Designing a minibinder against RecX

How do you cover an oily patch that is ringed with charges? The site on the regulatory protein RecX from Cellvibrionaceae poses this problem. Tryptophan, methionine and leucine side chains lie among arginines and acidic residues, spread over helices and loops. A binder has to shield the nonpolar surface from water without leaving the polar groups around it stranded.

The target sequence, which may be one domain of the protein, is: MHETQAPDQAATYRQIRWSGMDLLARREHSGWELEQKLVQRYPDSLPLIERVIHDLQDELLQSDQRYTQAYVAMRRRKGYGPHRLMNELREKGVDSEMVVEELNQPEHEWAEQAGLVLRKKFKAPASDFKERSKQMRFLQYRGFSHEQIREVLQS

The starting binder, 65 residues long, is: SRPAQLLQEVQELLGIMQRESPDVPPAFAPLVQVIRRLVEAGASEEAVRELADMFKELAARFRGR

The binder meets the site mainly with its second and third helices. In each step, a script makes an edit to the best design so far, called the parent, and the two are compared. All structures and changes in binding described here are computed, not measured.

Q: Binder P22 sits in a loop and makes no lasting contact with the target. What does P22->D do?

A: Predicted affinity is essentially unchanged, and the parent stays. The aspartate finds no partner on RecX either, so its charge probably just faces water.

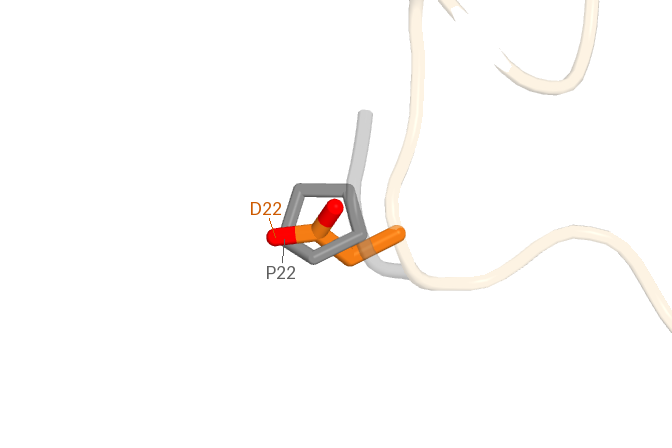
P22->D, with the old side chain gray and the new one orange; target residues, blue in these close-ups, are too distant to appear. In every panel, a dashed line is a polar contact in that particular model; a bond that most other predictions lack is treated as absent in the text.

Q: Binder V10, in the first helix, also lies off the interface. How does V10->S fare?

A: The two designs perform about equally in silico, so the edit is dropped. Serine is smaller and more polar than valine, but it engages the target no more than valine does.

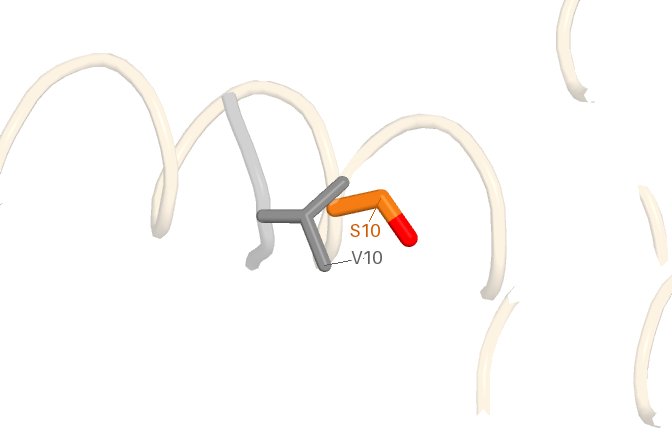
V10->S, with no target residue near enough to draw.

Q: Binder L51, in the third helix, has no consistent contact with RecX. What comes of L51->Q?

A: Predicted affinity increases greatly, and this design becomes the parent. Q51 forms a hydrogen bond with target R17. The amide oxygen of glutamine can accept a hydrogen bond from arginine, which leucine cannot do, so the gain likely comes from giving a charged group at the edge of the patch a polar partner.

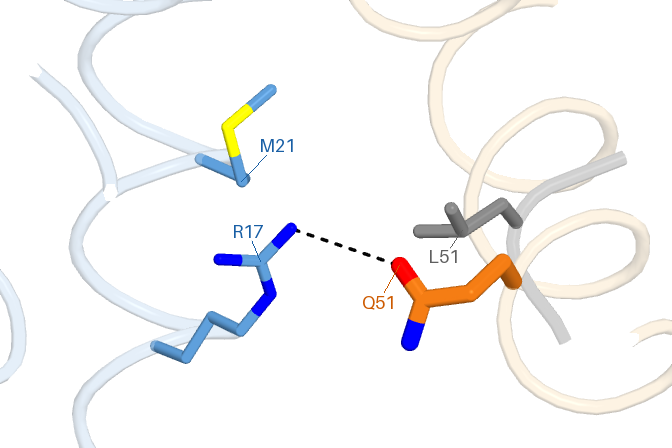
L51->Q beside target R17 and M21.

Q: Binder L31, in the second helix, rests against target L61. What happens with its isomer, in L31->I?

A: The result is a poorer predicted binder and is discarded. I31 touches target M21 as well as L61, but the hydrogen bond from binder Q51 to target R17 disappears. Isoleucine branches close to the backbone, which may shift how the helices sit enough to cost that bond.

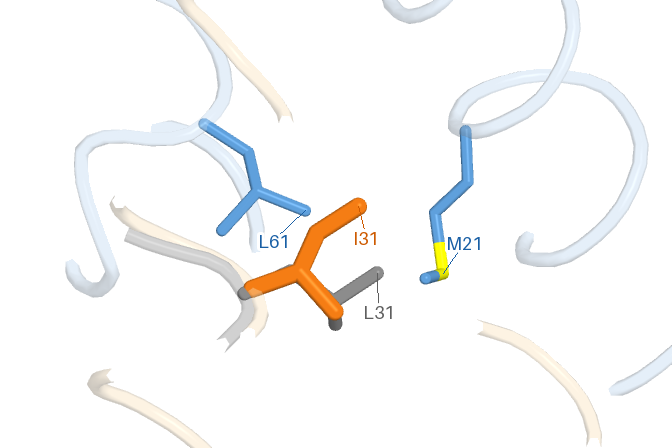
L31->I with target M21 and L61.

Q: Binder P30, in the second helix, lies against the target's loop residues L60 and L61. What is the effect of P30->E?

A: The edited design outperforms the parent in silico and replaces it, so both Q51 and E30 are now carried forward. E30 touches the same leucines and gains no salt bridge, so the contacts do not explain the improvement. One possibility is that the helix benefits from losing proline, which restricts the backbone and has no amide hydrogen to donate.

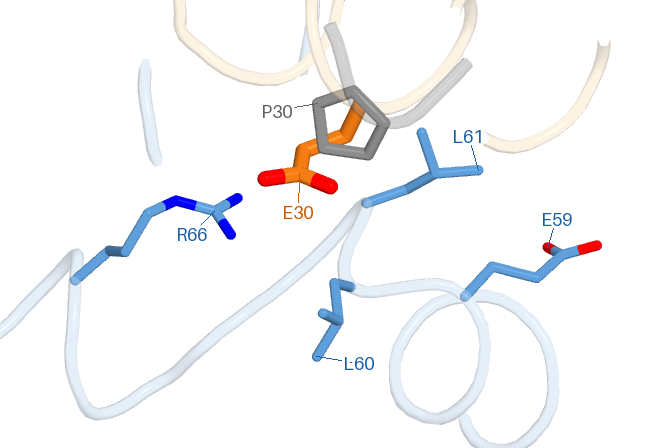
P30->E near target E59, L60, L61 and R66.

Q: Binder R61, in the third helix, forms a salt bridge with target D22 while sitting near the like charge of target R26. What does R61->K change?

A: The design is about as likely to bind as the parent, by the model, and is not kept. Lysine preserves both the attraction and the potential repulsion, so either positive side chain seems to serve. Elsewhere, binder E50 gains a salt bridge with target R14, with no evident net benefit.

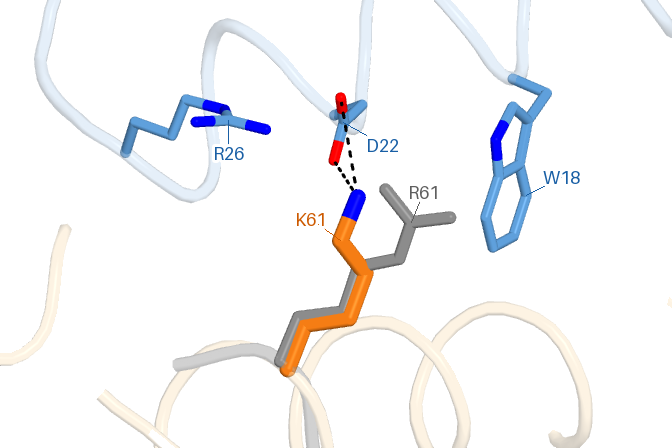
R61->K with target W18, D22 and R26.

Q: In the parent, binder E50 of the third helix only grazes target R14. How does E50->A turn out?

A: Predicted affinity holds level, and the parent is retained. Alanine makes no lasting contact with the target. That the acid can go so cheaply suggests that its pairing with R14 contributes little, as is common for charges exposed to water.

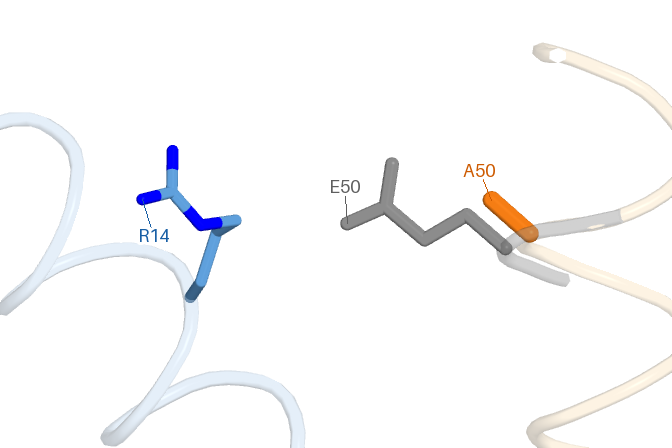
E50->A beside target R14.

Q: What if the same glutamate, with its faint contact to target R14, becomes nonpolar through E50->L?

A: This is neither a better nor a poorer predicted binder, and it is set aside. Leucine just brushes R14, while binder L31 picks up contact with target M21. There appears to be little for a larger nonpolar group to bury at position 50.

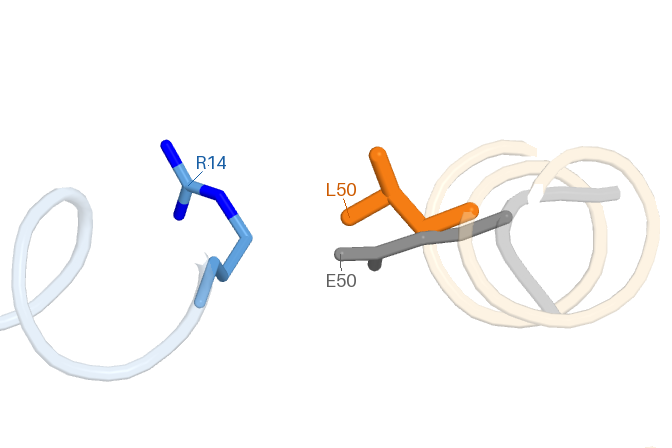
E50->L beside target R14.

Q: Binder L58, in the third helix, nestles against target W18, M21, D22 and A25. What follows from L58->N?

A: Predicted affinity decreases sharply, and the edit is rejected. N58 hydrogen bonds to target D22 and still touches A25, but it lets go of W18 and M21. Binder V34 also loses its contact with target L61. The likely lesson is that a new hydrogen bond cannot repay the loss of nonpolar packing in the middle of the patch.

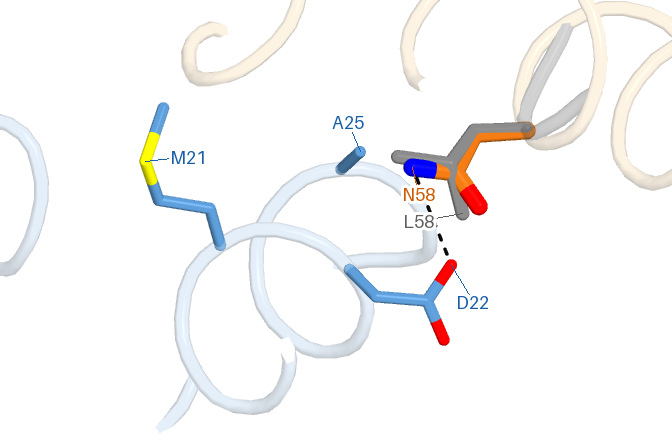
L58->N with target M21, D22 and A25, the old binder overlaid on the new pose.

Q: Binder M54, a helical turn from L58, lies on target W18 and M21. How does M54->Y compare?

A: It underperforms in silico, so methionine stays. Tyrosine touches the same target residues, and binder L31 gains contact with target M21. However, binder V34 parts from target L61, and binder Q51 loses its hydrogen bond to target R17. A rigid ring may be harder to fit here than flexible methionine, disturbing contacts beyond its own.

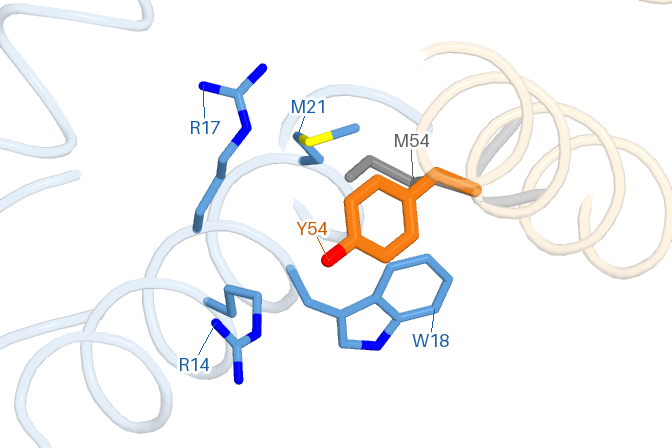
M54->Y among target R14, R17, W18 and M21.

Q: Binder P22 still has no regular partner on the target. What does P22->D do in a parent that now carries Q51 and E30?

A: Once again, predicted affinity hardly moves and the edit is left behind. The aspartate remains out of contact with RecX, so the changes elsewhere have apparently given this loop position no new role.

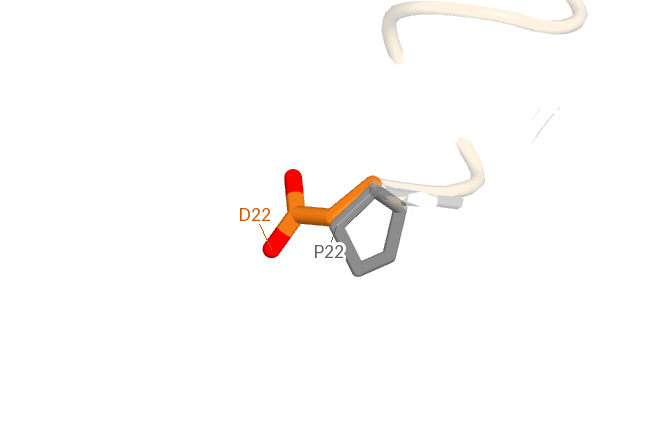
P22->D in the current parent, with no target residue close enough to show.

Q: Binder E57, in the third helix, leans on target W18. What is the result of removing its charge with E57->Q?

A: The design matches the parent in silico and is not adopted. Q57 hydrogen bonds to W18, and the salt bridge between binder E50 and target R14 appears. Polar groups must give up water to pair with each other, which may be why these additions bring no net gain.

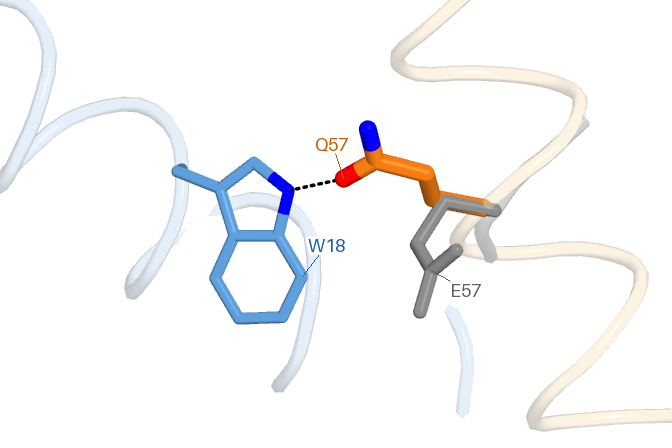
E57->Q next to target W18.

Q: Binder E30 rests on target L60 and L61. What does the same swap of acid for amide, E30->Q, do there?

A: By the model, binding is about equally likely, and E30 remains. Glutamine lies against the same leucines. This suggests that the earlier gain at this position did not depend on a negative charge.

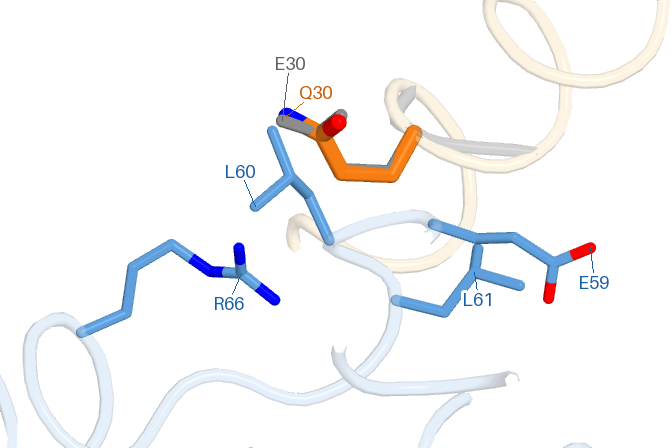
E30->Q near target E59, L60, L61 and R66.

Q: Binder L58 contacts target W18, M21, D22 and A25. How does an aromatic ring fare, in L58->F?

A: Predicted affinity stays about where it was, and leucine is kept. Phenylalanine covers the same target residues, although binder E57 loses touch with target W18. Taken with the asparagine result, this implies that the position needs a sizeable nonpolar side chain but allows some freedom in its shape.

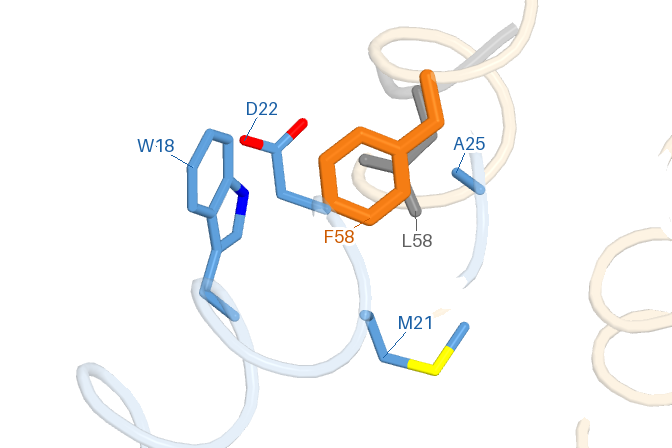
L58->F against target W18, M21, D22 and A25.

Q: In the current parent, binder L31 makes only glancing contact with target M21 and L61. What about L31->V?

A: The design is less likely to bind, by the model, and is dropped. V31 sits against target L61, but binder V34 loses that same leucine, and the bond between binder Q51 and target R17 is gone. Valine and isoleucine both branch near the backbone, and both cost this bond. Leucine may therefore matter more for positioning the helices than for its own contacts.

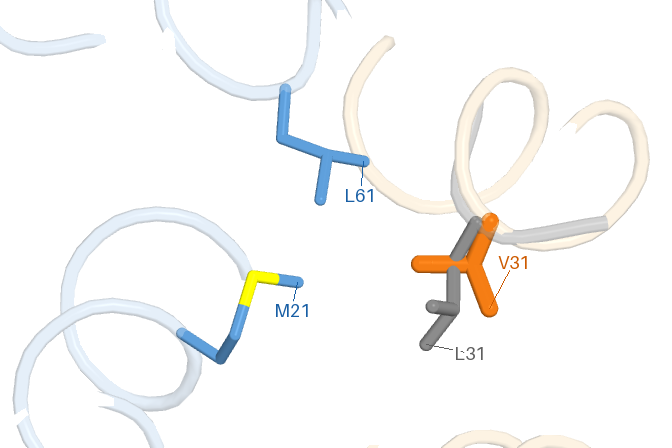
L31->V with target M21 and L61.

Q: Binder E50 is at the very limit of contact with target R14. What happens when E50->D shortens it?

A: There is no real change in predicted affinity, and the parent stands. Aspartate keeps the charge but makes no sustained contact with RecX. Along with alanine and leucine, it suggests that little depends on this side chain.

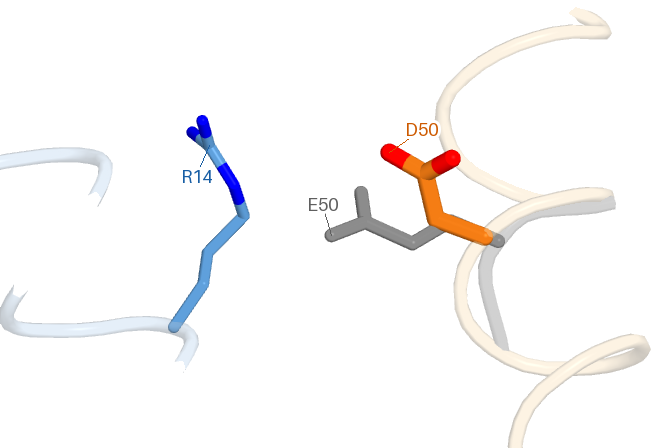
E50->D beside target R14.

Q: Binder P26, at the start of the second helix, touches target E28 and R66. Where does P26->A lead?

A: It gives a comparable predicted binder, which is not carried forward. Alanine keeps the contact with target R66 but not E28. Binder P25 also leaves target R26, while binder E50 gains its salt bridge with target R14. These outer contacts may be weak, or the changes may offset one another.

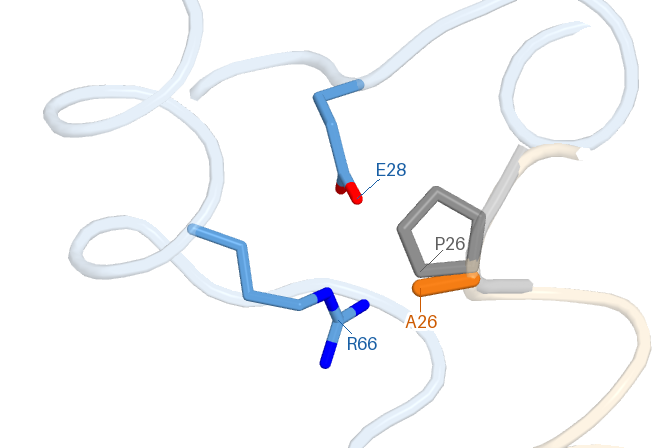
P26->A with target E28 and R66.

Q: Binder E30 lies along target L60 and L61. What does a much bulkier residue do, in E30->W?

A: In silico, it performs on a par with the parent, so glutamate stays. Tryptophan touches the same leucines, and binder E50 again pairs with target R14. Since an acid, an amide and a large ring do about equally well, the earlier improvement most plausibly came from removing proline.

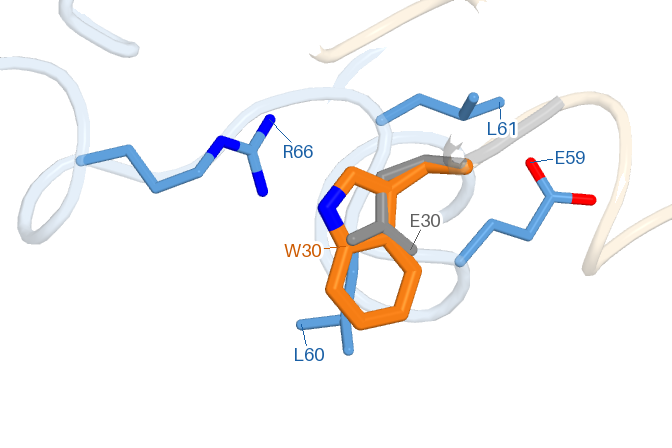
E30->W near target E59, L60, L61 and R66.

Q: Binder F62, in the third helix, just skims target A25. What does adding a hydroxyl with F62->Y do?

A: Predicted affinity is much the same, and the edit is not kept. Tyrosine has the same faint contact with A25, and its hydroxyl finds no partner on the target.

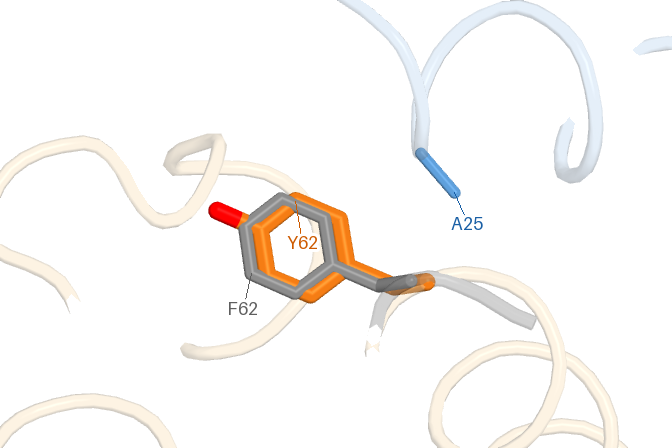
F62->Y beside target A25.

The best design overall carries L51->Q + P30->E. It is a far better predicted binder than the starting design, and its interface is modelled with confidence.

Its sequence is: SRPAQLLQEVQELLGIMQRESPDVPPAFAELVQVIRRLVEAGASEEAVREQADMFKELAARFRGR

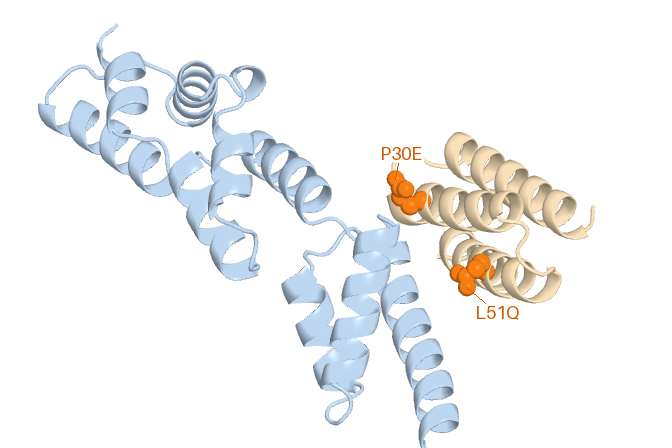
The final complex, with the target pale blue, the binder pale orange and the side chains that differ from the start shown as orange spheres.

So what does RecX want from a binder? At the center, the predictions favor nonpolar cover for target W18 and M21, supplied by methionine at binder position 54 and leucine or phenylalanine at 58. Beside it, they favor glutamine at binder position 51, hydrogen bonded to target R17, which gives the largest predicted gain. On the second helix, they favor leucine at 31 and a replacement for proline at 30, where glutamate, glutamine and tryptophan all lie against target L60 and L61 with similar results.

Binder V34 on target E59 and L61, and binder P25, A27 and F28 around target L24, A25 and R26, also form part of the modelled interface, though no step edits them. Arginine or lysine at binder position 61 pairs with target D22. Binder positions 10, 22, 26, 50, 57 and 62 tolerate the substitutions tried.

The predictions argue against a small polar residue at binder position 58, tyrosine at 54, and isoleucine or valine at 31. Each of these loses the bond from binder Q51 to target R17, the contact of binder V34 with target L61, or both, so an edit here is best judged by what it does to the whole interface.